# Side-chain substitutions in a minibinder against an SCP2 domain-containing protein

Exposed hydrophobic side chains pose a problem of fit: a binder has to shield them from water while accommodating the polar groups around them. The site considered here, on an SCP2 domain-containing protein from Candidatus Marsarchaeota group 2, is a largely helical surface where phenylalanine, valine and methionine lie among amides and acidic residues.

Target sequence: MFKSCIVNFLDCGVILLSMDSPFEILSELVGKAAQNTRLKEKTKDWNKVFQFRPTDSDPFYLVIKGGEVKLEKGSAPNAVATIIMPAGDMVQLFRGQLDAVQAFFSGKLKVEGNMFEAQSLQSLIEATR

Starting sequence of the 72-residue minibinder: SELEEAIREVLGEPSQAEQQFALAVARELRRRGRSLRASKRRIRRYYRQFRRRYGAPSPAMRRLYRLFMRLQ

The predicted pose of the binder on its target:
Amino acid sequence: MFKSCIVNFLDCGVILLSMDSPFEILSELVGKAAQNTRLKEKTKDWNKVFQFRPTDSDPFYLVIKGGEVKLEKGSAPNAVATIIMPAGDMVQLFRGQLDAVQAFFSGKLKVEGNMFEAQSLQSLIEATR
Amino acid sequence: SELEEAIREVLGEPSQAEQQFALAVARELRRRGRSLRASKRRIRRYYRQFRRRYGAPSPAMRRLYRLFMRLQ
Repeated sequence: MFKSCIVNFLDCGVILLSMDSPFEILSELVGKAAQNTRLKEKTKDWNKVFQFRPTDSDPFYLVIKGGEVKLEKGSAPNAVATIIMPAGDMVQLFRGQLDAVQAFFSGKLKVEGNMFEAQSLQSLIEATR
Repeated sequence: SELEEAIREVLGEPSQAEQQFALAVARELRRRGRSLRASKRRIRRYYRQFRRRYGAPSPAMRRLYRLFMRLQ
């Protein structure tokens, strides 16, 4: 049993290579947003920074300014909202596989800062997918 | 409308959790492609989760929930 589990794990080792980081998934959404004229128009007057802090991986932030969206590694001093949750749950959130409100009430997702801004980001992500 | 007034009242509460609930209700009112019955199921689930985690909701939040559940 233990020996069989190890062999299967090694055979599926590519699965454990993190192809599904929340940074990479959000980068894909940013690419889609760059091709979306409606989202650019909706956000053309924005000048906002959103911080993401996975509890178990490196932080990153999203800058939405003048209809353009940039994704950066690290921490920003001026985020309007900070989204805190485990990286795996954050991937599911970005993919639309996890309901943000349900995650909030279950304690998986924490928001520091402005809840209205966090909700408007949620709406933008949903429109981008 | 009375429902929109109830949303505004809950958004005036200091509780971030109650604000999140009111925002969720507002979004369901603007929904597309989802039946009223399905929206009620989602809001009922959120209300139960809120109660489980935070205990008794404010009178304003209870009123908002009742008004939403009465929609036809």

All structures and outcomes below come from computed predictions of the interface, with no measured affinities behind them. Each variant is compared with the baseline, meaning the best design up to that point.

In the starting model, binder helix 2 lies across target Val101, Phe104, Phe105, Met115 and Phe116, while helix 3 covers target Asp99, Val101, Gln102, Phe105 and Ser106. Binder Arg27 and Arg42 form salt bridges with target Glu126 and Asp99, respectively.

## Tyrosine 46 to methionine

With tyrosine 46 changed to methionine, the binder is predicted to bind far less readily. This helix 3 tyrosine hydrogen-bonds to target Asp99 and lies against Asp99, Val101, Gln102 and Phe105. Methionine has neither the hydroxyl nor the broad ring, which may explain the loss, although the variant yields no reliable model of the complex.

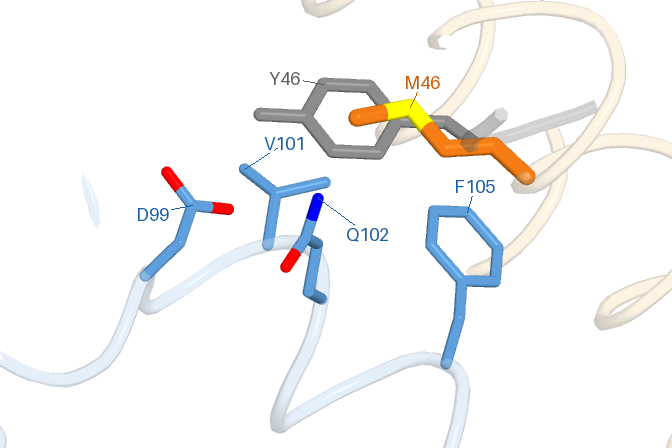
Tyrosine 46 to methionine, with the old side chain in gray, the new one in orange, and target Asp99, Val101, Gln102 and Phe105 in blue. Only one of the repeated predictions is pictured each time, with dashes for its possible hydrogen bonds; the discussion ignores those that don't recur across predictions.

## Arginine 53 to tyrosine

The substitution is arginine 53 to tyrosine, and the predicted hold on the target is much looser. Arginine, on helix 3, rests against target Phe105 and Ser106. A rigid ring may fit here less easily than a flexible chain, but the variant cannot be placed with enough certainty to tell.

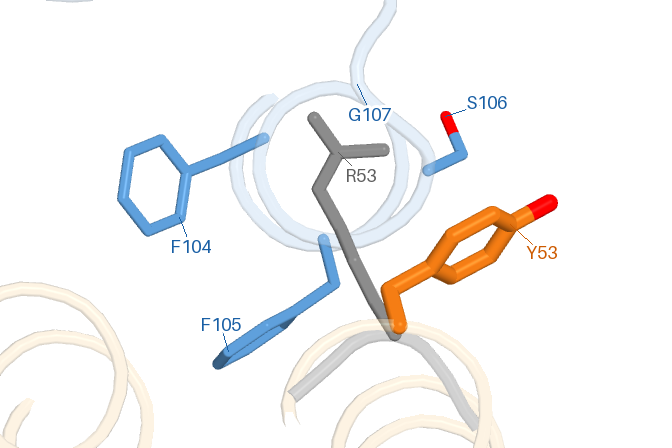
Arginine 53 to tyrosine, beside target Phe104, Phe105, Ser106 and Gly107.

## Arginine 53 to asparagine

The binder bearing arginine 53 to asparagine is expected to stick far worse than the baseline. Asparagine exchanges the packing against target Phe105 and Ser106 for a hydrogen bond to the Phe105 backbone. Binder Phe21 gains contact with Phe105, but binder Leu23, Ala24 and Tyr46 lose their packing against target Gln119, Val101 and Asp99, respectively. The gains apparently fail to offset these scattered losses.

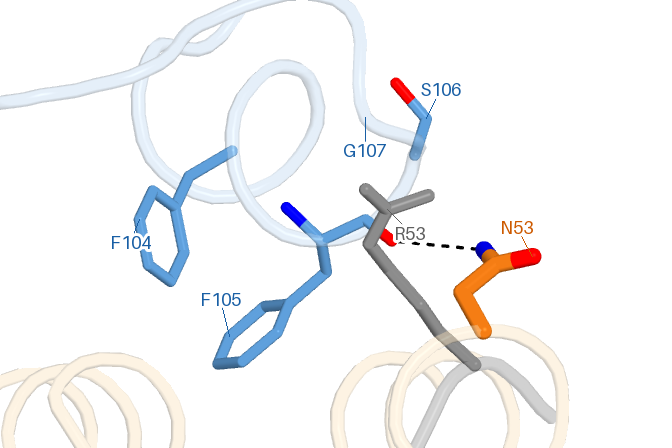
Arginine 53 to asparagine, with target Phe104 through Gly107.

## Arginine 45 to lysine

The arginine 45 to lysine variant is computed to engage the target about as strongly as the baseline. On helix 3, arginine only grazes target Gln102, whereas lysine settles against it, and binder Leu23 picks up target Met115. Exchanging one long cation for another at the edge of the interface seems to matter little, and the substitution is not kept.

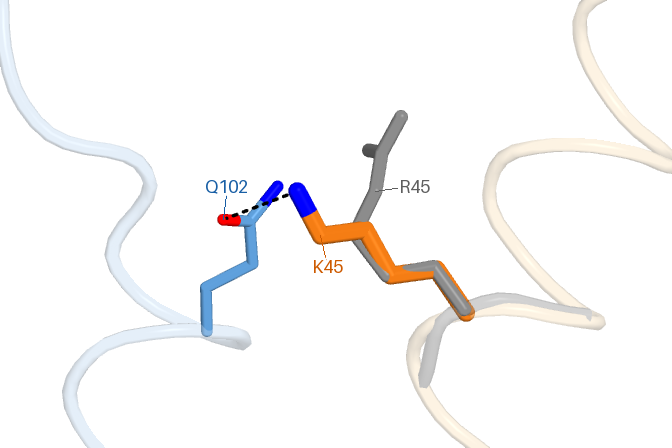
Arginine 45 to lysine, next to target Gln102.

## Arginine 37 to proline

Were the binder to take on arginine 37 to proline, the predicted result would be essentially no change in binding. Neither residue keeps contact with the target, though binder Leu23 again reaches target Met115. Proline usually disrupts helices, but may be tolerated this early in helix 3. The baseline retains arginine.

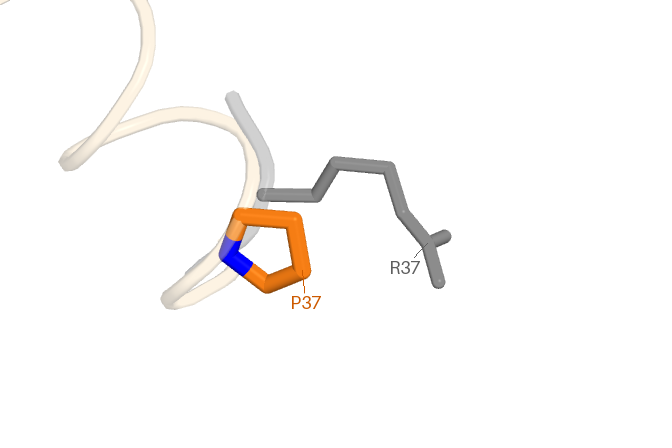
Arginine 37 to proline, with no target residue near enough to be drawn.

## Tyrosine 54 to tryptophan

With tyrosine 54 changed to tryptophan, the binder is modelled as binding less readily. Either ring meets target Phe105 from helix 3, but in the variant binder Gln20, Gln49 and Arg53 lose contact with target Val101, Gln102 and Phe105, respectively. The larger indole plausibly keeps its own contact at the expense of the surrounding fit.

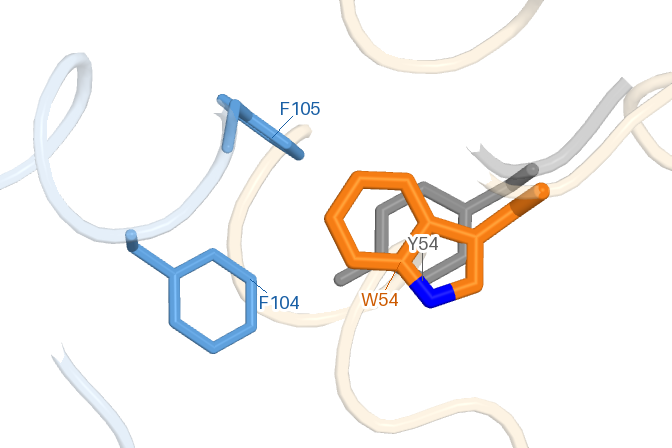
Tyrosine 54 to tryptophan, beside target Phe104 and Phe105.

## Arginine 53 to leucine

Changing arginine 53 to leucine loosens the predicted hold on the target. Leucine still touches target Phe105 but no longer Ser106, and binder Tyr46 and Gln49 stop packing against target Asp99 and Gln102. Binder Glu4, Ile7 and Gln19 meanwhile meet target Phe116, suggesting a shift of the binder that costs helix 3 some of its fit.

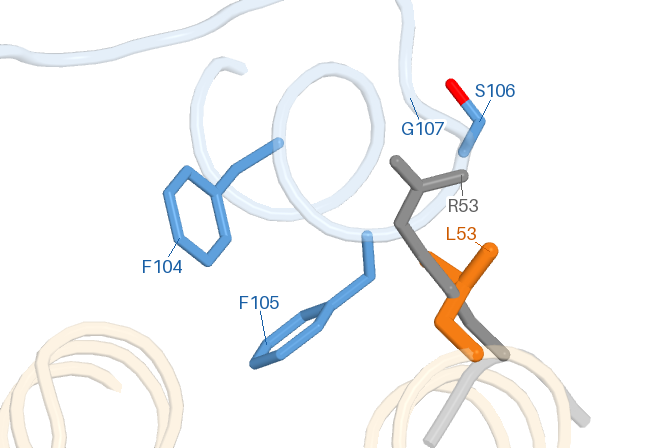
Arginine 53 to leucine, alongside target Phe104 through Gly107.

## Arginine 53 to tryptophan

The binder bearing arginine 53 to tryptophan is predicted to stick far worse than the baseline. Tryptophan preserves the contacts with target Phe105 and Ser106 and adds a hydrogen bond to the Phe105 backbone, while binder Glu4, Ile7 and Gln19 reach target Phe116. These contacts do not explain the loss.

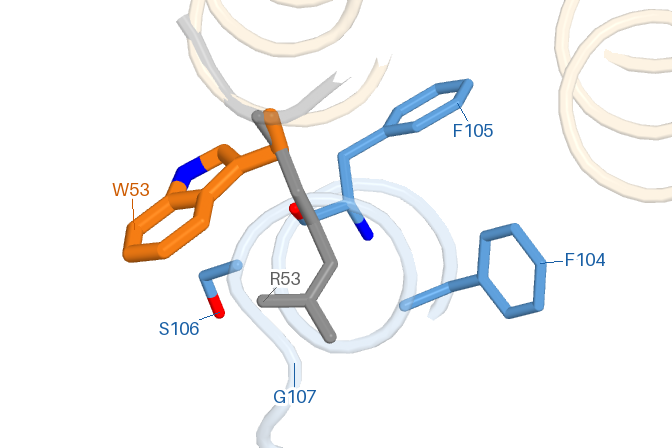
Arginine 53 to tryptophan, near target Phe104 through Gly107.

## Alanine 17 to valine

The alanine 17 to valine variant is expected to engage the target far less strongly than the baseline. Alanine, on helix 2, just brushes target Phe104 and Phe105, and no dependable arrangement of the complex emerges with valine. A beta-branched side chain may crowd these rings, and it is also less favorable in a helix.

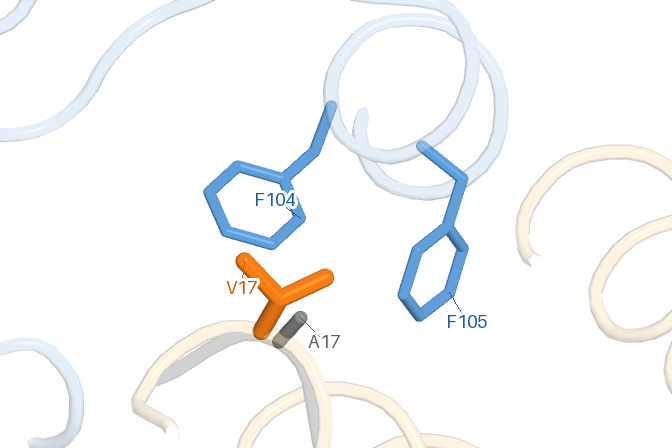
Alanine 17 to valine, with target Phe104 and Phe105.

## Tyrosine 46 to arginine

Were the binder to take on tyrosine 46 to arginine, the computed result would be a large loss of binding. Arginine could in principle pair with target Asp99, but the variant has no trustworthy bound model. Together with the methionine result, this suggests that the position needs tyrosine's combination of a ring against target Val101 and Phe105 and a hydrogen bond to Asp99.

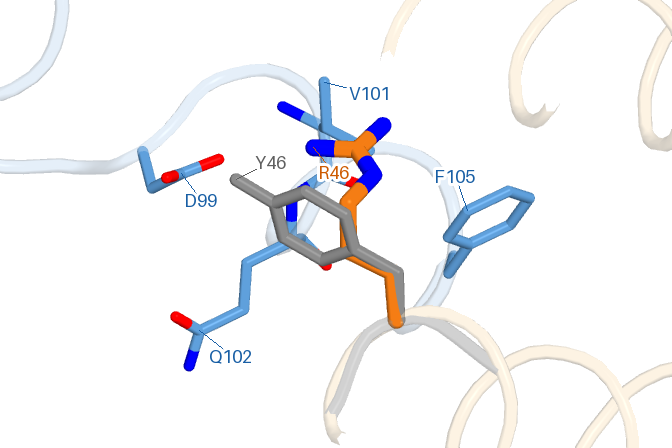
Tyrosine 46 to arginine, superimposed on the earlier design's pose, with target Asp99, Val101, Gln102 and Phe105.

## Glutamine 49 to methionine

With glutamine 49 changed to methionine, the binder is predicted to bind more readily than the baseline, which until now has been the starting design. Glutamine, on helix 3, contacts only target Gln102. Methionine keeps that contact and extends to Phe105 and Ser106, while binder Leu23 gains target Met115. A flexible thioether probably suits the exposed phenyl ring better than an amide, which is costly to remove from water. This variant becomes the baseline.

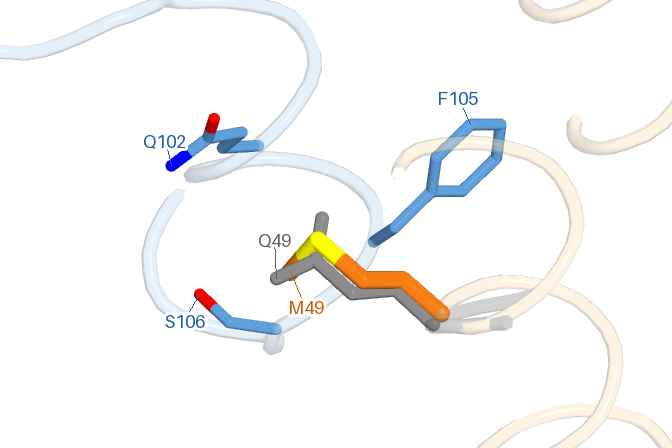
Glutamine 49 to methionine, beside target Gln102, Phe105 and Ser106.

## Alanine 17 to isoleucine

The substitution is alanine 17 to isoleucine, and the modelled hold on the target is much looser. Isoleucine presses against target Phe104 and Phe105, but binder Gln16 loses Phe104 and binder Arg53 loses Phe105. New contacts from binder Glu4, Ile7 and Gln19 to target Phe116 do not compensate. As with valine, the likely difficulty is branched bulk where the helix passes close to the target.

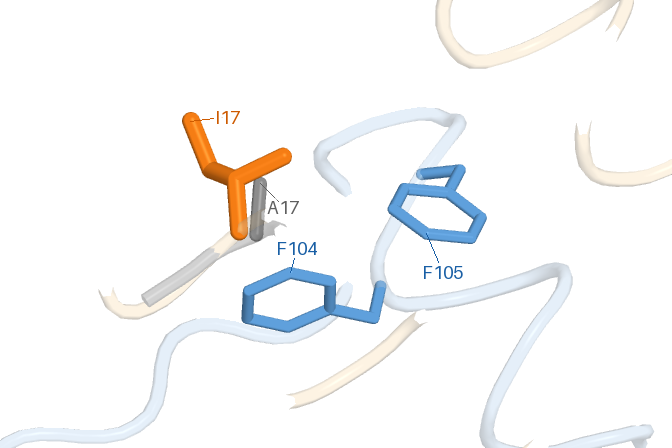
Alanine 17 to isoleucine, next to target Phe104 and Phe105.

## Methionine 49 to asparagine

The binder bearing methionine 49 to asparagine is computed to stick far worse than the baseline. Where methionine spans target Gln102, Phe105 and Ser106, asparagine hardly reaches Gln102 and Phe105. Binder Gln16 and Gln20 also part from target Phe104 and Val101. The order of methionine, then glutamine, then asparagine suggests that both length and nonpolar character count here.

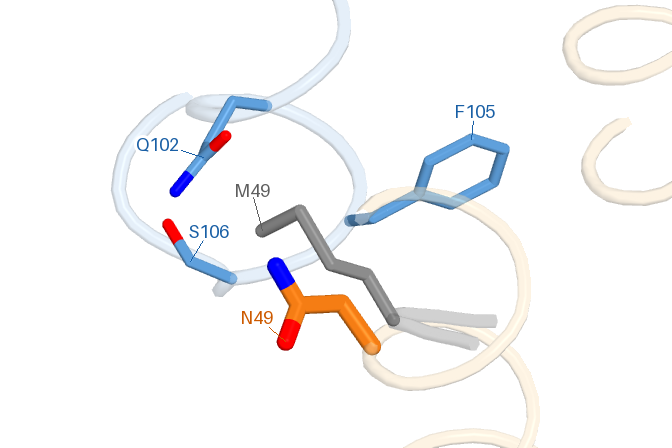
Methionine 49 to asparagine, with target Gln102, Phe105 and Ser106.

## Glutamine 20 to leucine

The glutamine 20 to leucine variant is predicted to engage the target more strongly than the baseline. This helix 2 glutamine sits among target Val101, Phe104, Phe105 and Met115, with no hydrogen bond to the target. Leucine contacts the same group except Phe105, and is probably a better chemical match for so hydrophobic a patch.

Elsewhere, Glu4 and Ile7 of binder helix 1 meet target Phe116, and binder Gln19 meets target Met115, while binder Leu23 and Ala24 release Met115 and Val101. Leu20 joins Met49 in the new baseline.

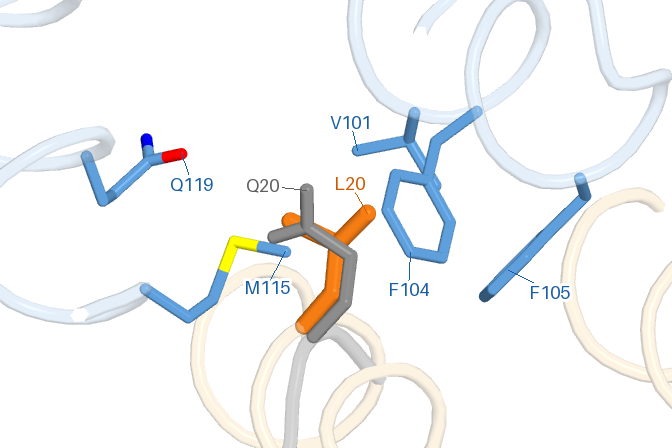
Glutamine 20 to leucine, among target Val101, Phe104, Phe105, Met115 and Gln119.

## Glutamine 16 to asparagine

Were the binder to take on glutamine 16 to asparagine, the expected result would be a loss of binding. From helix 2, glutamine hydrogen-bonds to the backbone of Val111 in a target strand and leans on target Met115. Asparagine keeps the Met115 contact but lacks the bond, presumably because it is a methylene shorter. Binder Glu4, Ile7 and Gln19 also come away from target Phe116.

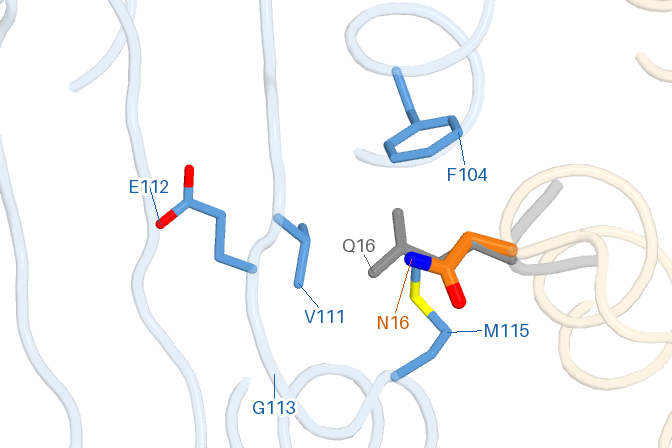
Glutamine 16 to asparagine, near target Phe104, Val111, Glu112, Gly113 and Met115.

## Arginine 45 to leucine

With arginine 45 changed to leucine, the binder is predicted to bind much as before. In this baseline, arginine both touches target Gln102 and hydrogen-bonds to it. Leucine keeps only the packing, and binder Leu20 gains target Phe105. Neither the charge nor the bond appears essential, but the substitution is not carried forward.

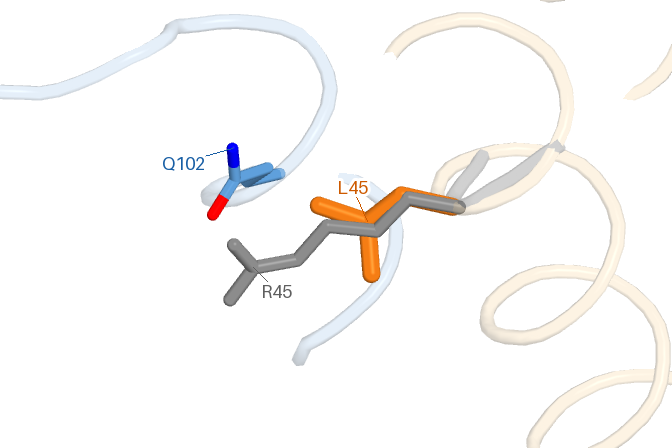
Arginine 45 to leucine, beside target Gln102.

## Arginine 53 to serine

Changing arginine 53 to serine leaves the computed hold neither clearly tighter nor looser, and arginine stays. Serine replaces packing against target Phe105 with a hydrogen bond to its backbone. Asparagine and tryptophan also bond to that backbone yet fare poorly, so the bond alone cannot explain the tolerance. Serine's small size may help, as may the different baseline, which now carries Met49 and Leu20.

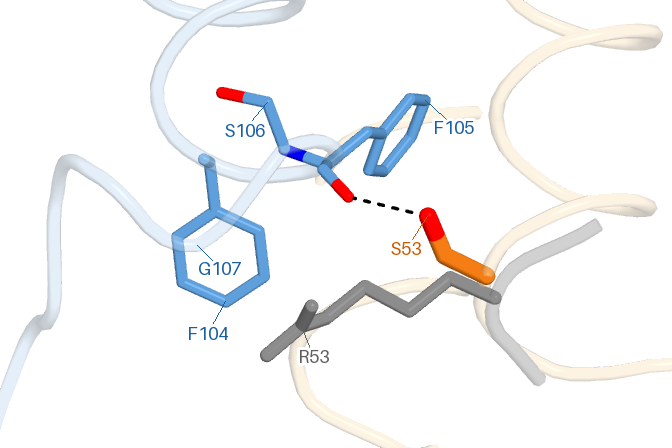
Arginine 53 to serine, with target Phe104 through Gly107.

## The resulting design and the target's preferences

The best design of the series combines glutamine 49 to methionine with glutamine 20 to leucine. It is predicted to bind far better than the starting design, and its interface is modelled with confidence.

Final sequence: SELEEAIREVLGEPSQAEQLFALAVARELRRRGRSLRASKRRIRRYYRMFRRRYGAPSPAMRRLYRLFMRLQ

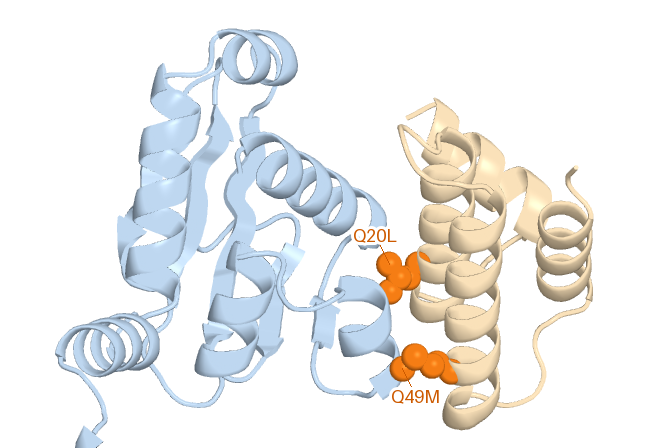
The whole final complex, with the target in pale blue, the binder in pale orange, and the substituted side chains, Leu20 and Met49, as orange spheres.

The predictions favor a binder that surrounds target Phe105 with helix 3 side chains: Tyr46, Met49, Phe50, Arg53 and Tyr54. Position 46 is best served by tyrosine, which also bonds to target Asp99, and position 49 by a long, flexible, nonpolar residue. On helix 2, they favor leucine at 20 against target Val101, Phe104 and Met115, a small alanine at 17, and a glutamine at 16 that reaches the target Val111 backbone. Packing around target Phe116 and the salt bridge from binder Arg27 to target Glu126 complete the modelled interface, although no variant isolates their contributions.

Binder positions 37 and 45 tolerate the substitutions tried, whereas position 53 accepts only serine among the replacements for arginine. The predictions argue against beta-branched residues at 17, shorter amides at 16 or 49, aromatic rings, leucine or asparagine at 53, a larger ring at 54, and removal of the tyrosine at 46.